The target is a DUF5611 domain-containing protein from Archaea.

Target sequence: MRLYDFKRGHKKTLDDIASIMEELFGEVRSEEGRLIASYGALEKIEVWLEGSKMAVETTSKRVDNATAQDTLKRWNEFLFCVTGYTAKERKKKMSKT

Starting nanobody, numbered sequentially along the chain: QVQLQESGGGLVQAGGSLRLSCAASGSIFSVIMMGWYRQAPGKEREFVAGIIRRRVTNYADSVKGRFTISRDNDTVYLQMNSLKPEDTAVYYCAAYQPSPNNGEDILPYWGQGTQVTVSS

All structures and outcomes here are computed predictions, not measurements.

## Design 1

Q: The binder's M33, in CDR1, packs against F80 on a target helix. What would you anticipate from M to T at position 33?

A: A decline in predicted binding, so M33 stays. T33 only grazes the target's F80 and C81, probably because threonine is too short to cover the ring.

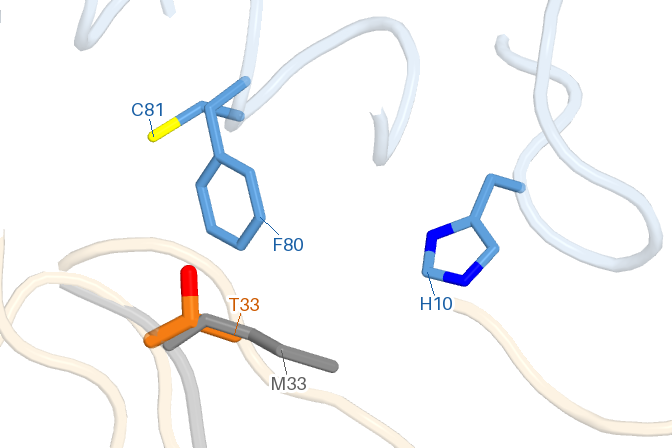
M to T at position 33 near H10, F80 and C81, with the old side chain gray, the new one orange and target residues blue. Each close-up shows one of several predicted models, with close polar atoms joined by dashes; the description keeps to bonds found in a majority of the models.

## Design 2

Q: The binder's neighboring I32 lies against the target's E77, F80 and C81. Is I to N at position 32 predicted to bind better or worse?

A: Far worse, and I32 stays. No reliable complex emerges, which suggests that this largely nonpolar patch suits an amide poorly.

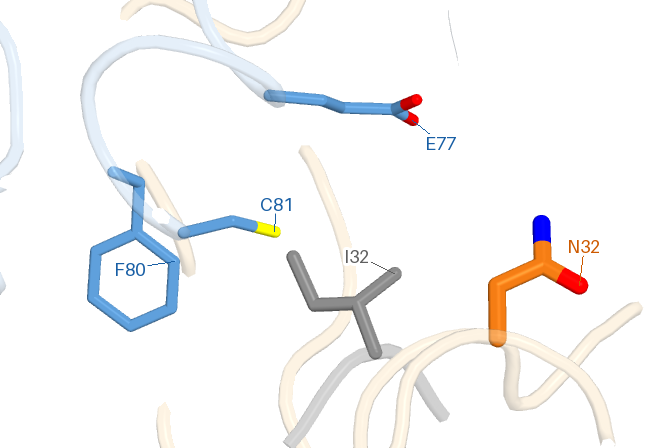
I to N at position 32, with the target's E77, F80 and C81.

## Design 3

Q: In CDR2, V56 touches the target's K12, D16 and I20. How does V to L at position 56 affect predicted binding strength?

A: It is about the same, so V56 remains. Leucine meets the target's S19 and I20, while binder N58 loses hydrogen bonds. The larger side chain seems to trade contacts without adding much.

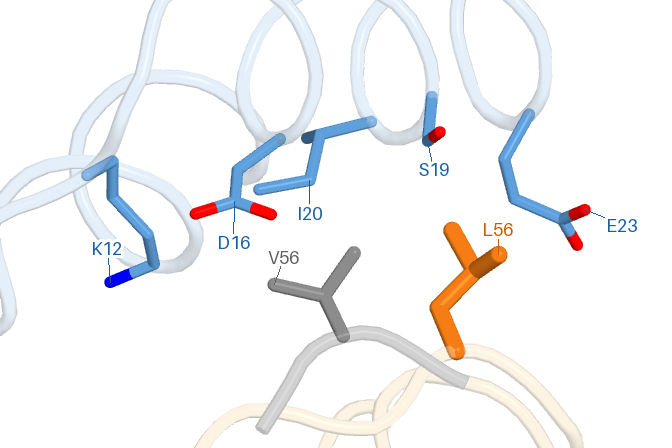
V to L at position 56, with the target's K12, D16, S19, I20 and E23.

## Design 4

Q: Y96, in CDR3, rests on the target's F80. What would you expect from Y to R at position 96?

A: A large decline in predicted binding, with no trustworthy pose, so Y96 stays. A flexible, charged side chain is probably a poor substitute for a ring here.

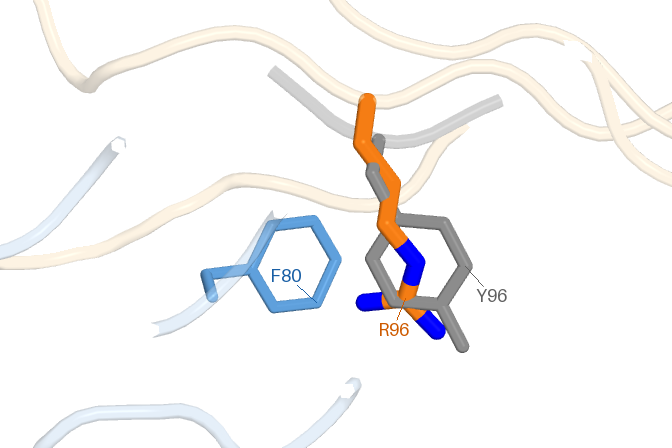
Y to R at position 96, with the target's F80.

## Design 5

Q: N58, in CDR2, touches H10 and K12 in a target loop and hydrogen bonds to K12 and the K11 backbone. Does N to I at position 58 help or hurt?

A: Predicted binding improves, making this the best design so far. I58 packs against the target's K12, D16 and I20, and binder R55 gains a salt bridge to E23 as R53 loses one. Nonpolar packing apparently outweighs the lost hydrogen bonds.

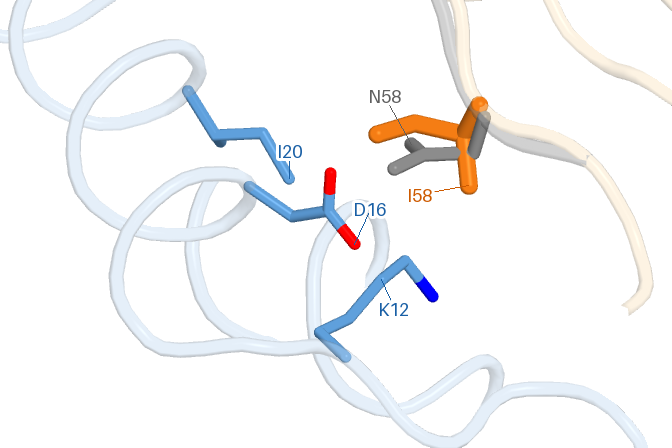
N to I at position 58, with the target's K12, D16 and I20 and the old binder laid onto the new pose.

## Design 6

Q: M33 touches the target's F80, and I106, in CDR3, touches E77 and F80. What is the impact of M to R at position 33 with I to Y at position 106?

A: Predicted binding strength falls sharply, and neither is kept. R33 merely brushes the target's H10, F80 and C81, while Y106 meets F80 and T86. Charge beside F80 may be costly, but the two effects cannot be separated.

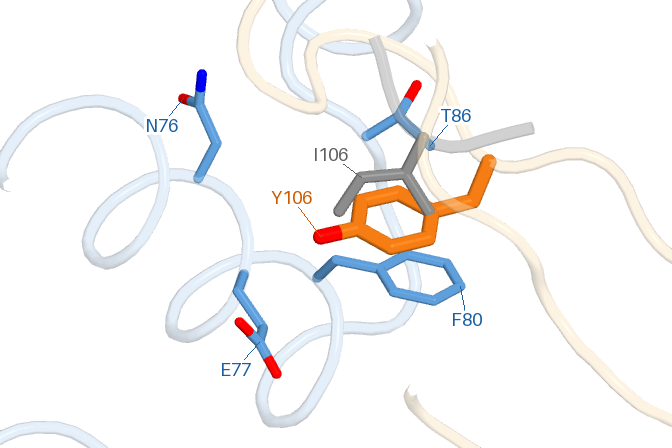
I to Y at position 106, with the target's N76, E77, F80 and T86.

## Design 7

Q: P98, in CDR3, sits against the target's K73 and E77. What would you anticipate from P to S at position 98?

A: Essentially no predicted change, so P98 stays. Serine hydrogen bonds to E77 but leaves K73, plausibly an even exchange.

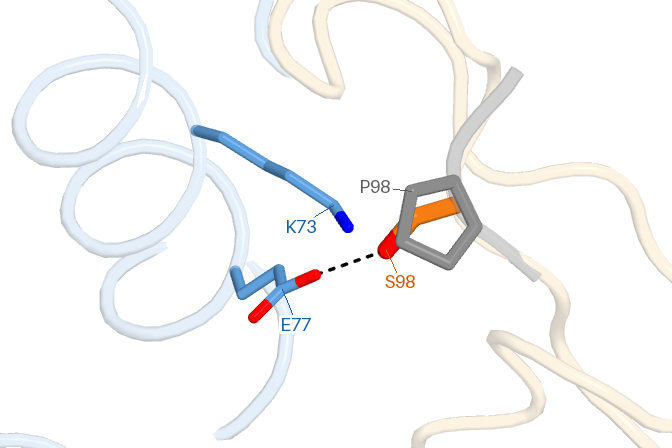
P to S at position 98, with the target's K73 and E77.

## Design 8

Q: Binder R55 and E104 form salt bridges with the target's E23 and K91, respectively. I58 touches K12, D16 and I20, and Y96 touches F80. How does the binder fare with R to W at position 55, I to K at 58, Y to H at 96 and E to S at 104?

A: Predicted binding is far worse, and all four are dropped. No dependable pose forms. Disturbing salt bridges and nonpolar packing together may be too much, but no single substitution can be blamed.

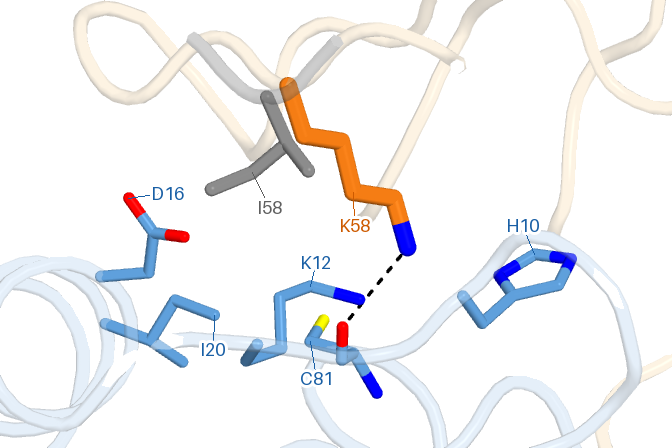
I to K at position 58, with the target's H10, K12, D16, I20 and C81.

## Design 9

Q: Return to the binder's Y96, against the target's F80. What does Y to I at position 96 do to predicted binding strength?

A: It decreases, so tyrosine stays. I96 still reaches F80, but binder M33 no longer does. Being nonpolar seems insufficient, and a flat ring may fit better.

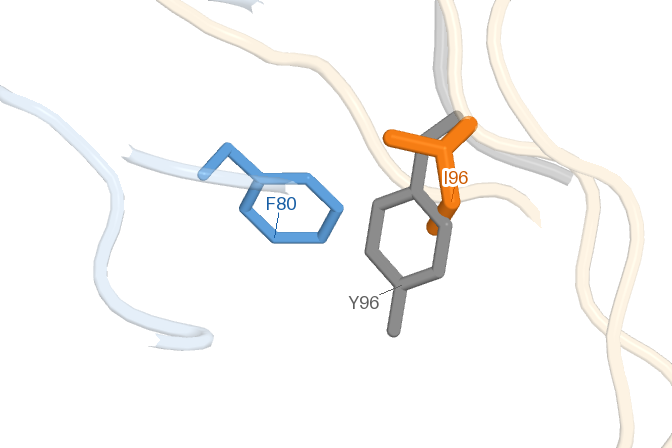
Y to I at position 96, with the target's F80.

## Design 10

Q: E104, in CDR3, pairs with the target's K91. What would you expect from E to G at position 104?

A: Essentially no change in predicted binding, and E104 remains. Glycine makes no lasting contact, while binder R53 gains a salt bridge to the target's E77. The K91 pairing appears dispensable.

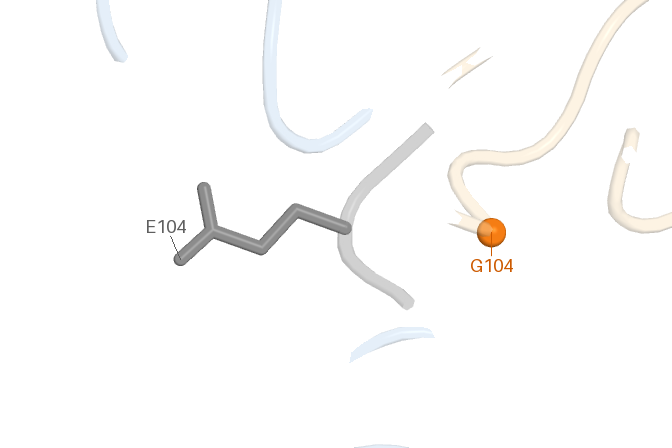
E to G at position 104, with the old binder laid onto the new pose and no target residue close enough to draw.

## Design 11

Q: R53, in CDR2, packs against the target's E23 and hydrogen bonds to its backbone, near the like-charged R74. Binder Y96 touches F80, P98 touches K73 and E77, and G103 grazes K73 and N76. Do R to Q at position 53, Y to I at 96, P to H at 98 and G to Y at 103 together help or hurt?

A: Predicted binding drops, and none is kept. Q53 hardly reaches the target, although I96 retains F80, H98 hydrogen bonds to E77 and Y103 meets K73. I96 was unfavorable alone, so it may explain part of the loss.

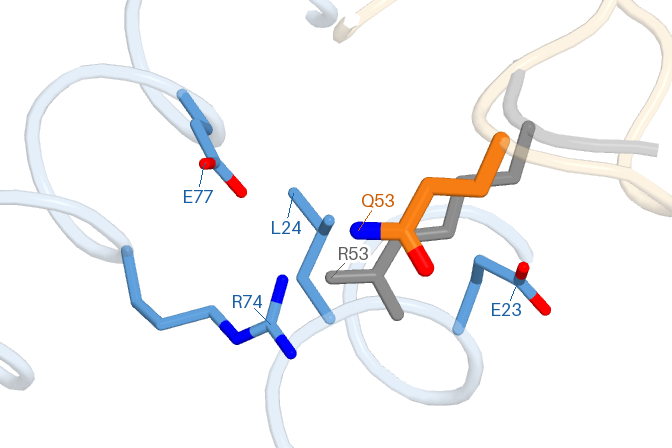
R to Q at position 53, with the target's E23, L24, R74 and E77.

## Design 12

Q: The binder's Y96 still lies against the target's F80. What is the impact of Y to F at position 96?

A: Predicted binding strength increases, and this becomes the best design so far. The contacts are unchanged and do not explain the gain. Since arginine and isoleucine both did worse, the site may prefer an aromatic ring without a polar hydroxyl.

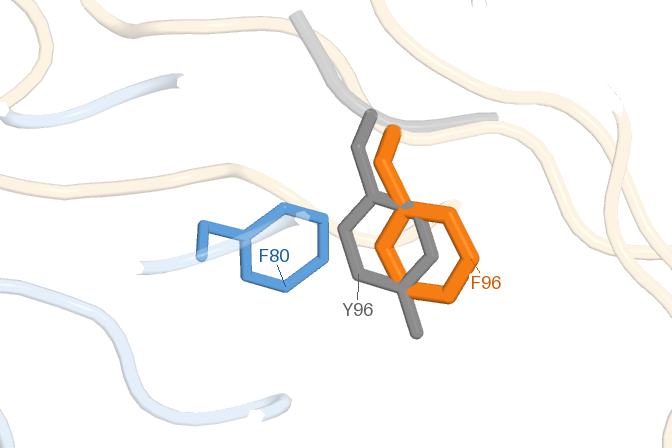
Y to F at position 96, with the target's F80.

## Design 13

Q: The binder's R55 now only skims the target's E23. What would you anticipate from R to H at position 55?

A: Essentially no predicted change, so R55 stays. Histidine has no stable contact, and there was probably little to lose.

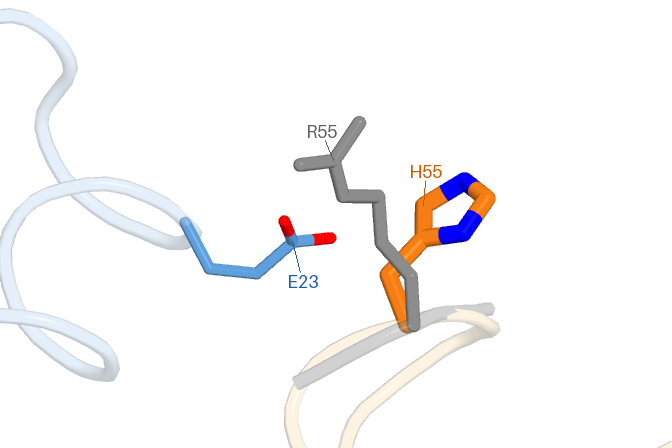
R to H at position 55, with the target's E23.

## Design 14

Q: R54, in CDR2, has no persistent target contact, and I106 now touches the target's F80 and T86. Is R to H at position 54 with I to M at position 106 predicted to bind better or worse?

A: Better, and both enter the best design so far. H54 stays clear of the target, while M106 spans E77, F80 and T86. Methionine's flexible reach is a plausible reason, though neither substitution is tested alone.

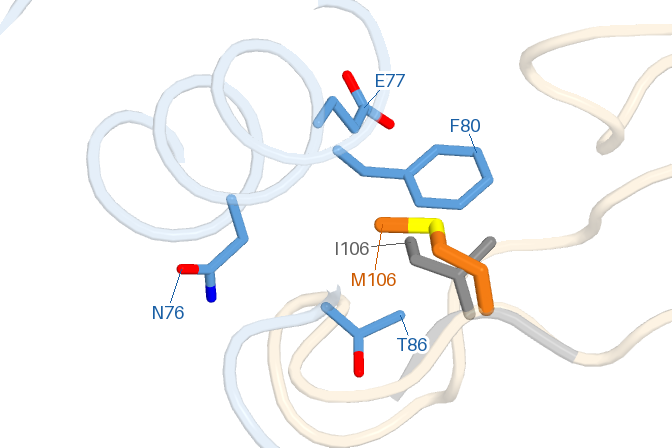
I to M at position 106, with the target's N76, E77, F80 and T86.

## Design 15

Q: V56 now touches the target's S19, I20 and E23, and M106 touches E77, F80 and T86. How do V to T at position 56 and M to I at position 106 affect predicted binding strength?

A: It decreases, and neither is kept. T56 adds a hydrogen bond to E23, but binder R53 loses its bonds there, and I106 reaches only F80. Reduced packing at 106 may contribute.

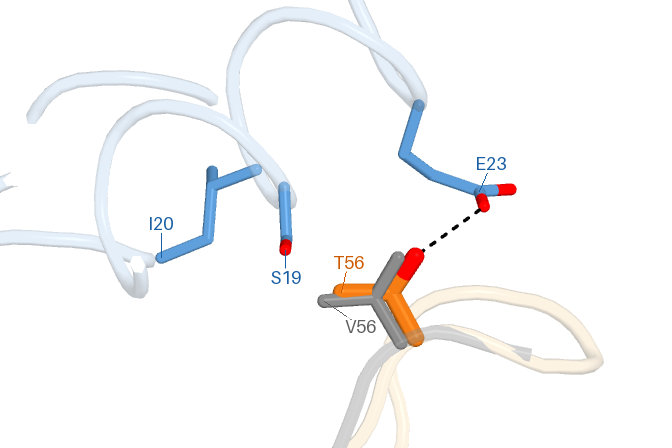
V to T at position 56, with the target's S19, I20 and E23.

## Design 16

Q: G103, in CDR3, lightly touches the target's K73 and N76. What would you expect from G to P at position 103?

A: A decline in predicted binding, so glycine stays. Proline packs against K73, but binder N102 loses its hold on the target's L72, K73 and N76. The rigid ring probably reshapes the loop.

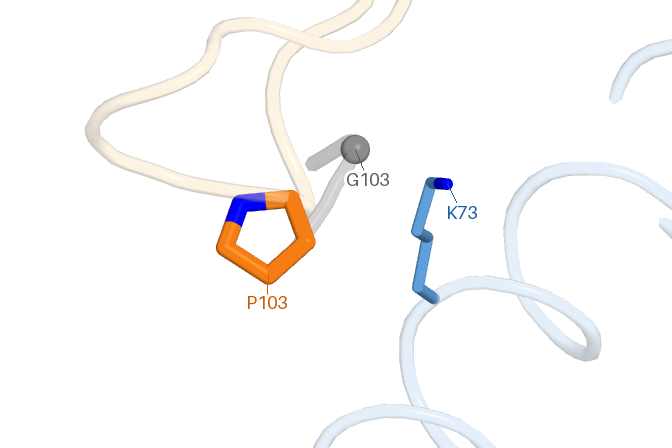
G to P at position 103, with the target's K73.

## Design 17

Q: M33 touches the target's F80, and I52, in CDR2, touches I20 and C81. Binder H54 has no steady partner, and V56 meets S19, I20 and E23. Do M to L at position 33, I to V at 52, H to R at 54 and V to T at 56 together help or hurt?

A: Predicted binding improves, and all four enter the best design so far. L33 keeps F80, and V52 adds the target's L24. R54 hydrogen bonds through the backbone to E23, and T56 bonds to E23 and the S19 backbone, while R53 loses its bonds to E23. CDR2 may fit this helix more closely, but T56 also appeared in a poorer design, so credit belongs to the combination.

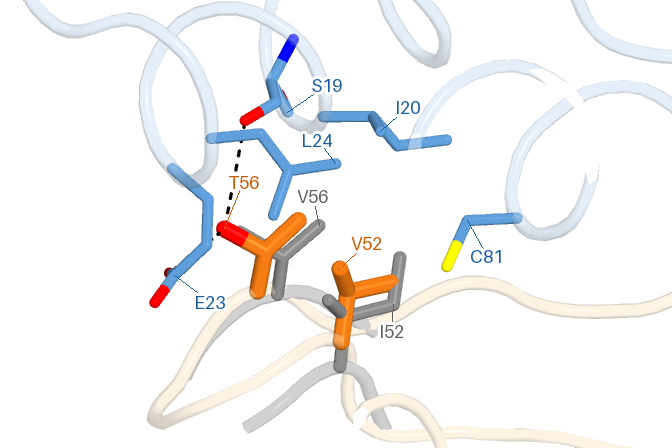
V to T at position 56 and I to V at position 52, with the target's S19, I20, E23, L24 and C81.

## Design 18

Q: I32 touches the target's E77, and D105, in CDR3, packs and forms a salt bridge with K88. What is the impact of I to Q at position 32 with D to P at position 105?

A: Predicted binding strength falls steeply, with no credible pose, and both are discarded. Q32 echoes the earlier amide at this position, but proline also removes a charge and restricts the backbone, so either could be responsible.

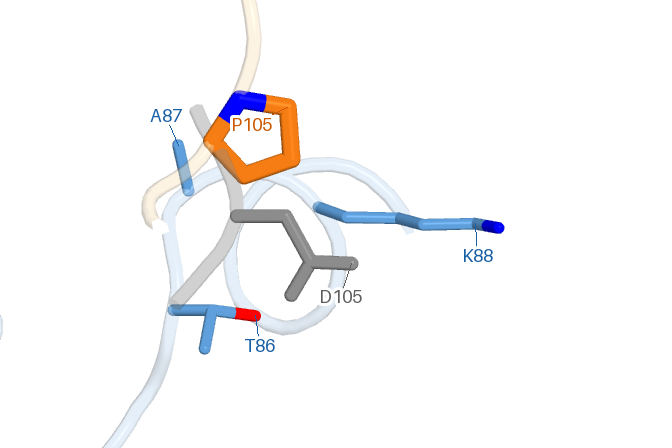
D to P at position 105, with the target's T86, A87 and K88.

## What the predictions favor

Design 17 is the best overall, with a confidently modelled interface and far better predicted binding than the start. It carries L33, V52, T56, I58, F96 and M106.

Final sequence: QVQLQESGGGLVQAGGSLRLSCAASGSIFSVILMGWYRQAPGKEREFVAGIVRRRTTIYADSVKGRFTISRDNDTVYLQMNSLKPEDTAVYYCAAFQPSPNNGEDMLPYWGQGTQVTVSS

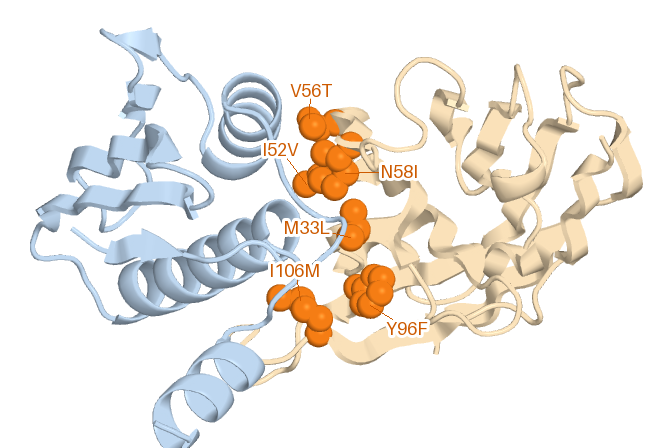
The final complex, with the target pale blue, the binder pale orange and side chains that differ from the start as orange spheres.

The predictions favor nonpolar cover around the target's F80: phenylalanine at binder position 96, leucine or methionine at 33 and methionine at 106, with isoleucine at 32 against neighboring E77. Around the target's I20, they favor aliphatic side chains at 52 and 58. Threonine at 56 adds hydrogen bonds to S19 and E23, though it is supported only in combination.

The binder's charged residues matter unevenly. R55 and E104 can each be replaced with little predicted effect, while D105, paired with the target's K88, is never changed alone. Glycine at 103 appears to let N102 lie against the target's helix.

The predictions argue against amides at 32, threonine or arginine at 33, arginine or isoleucine at 96 and proline at 103.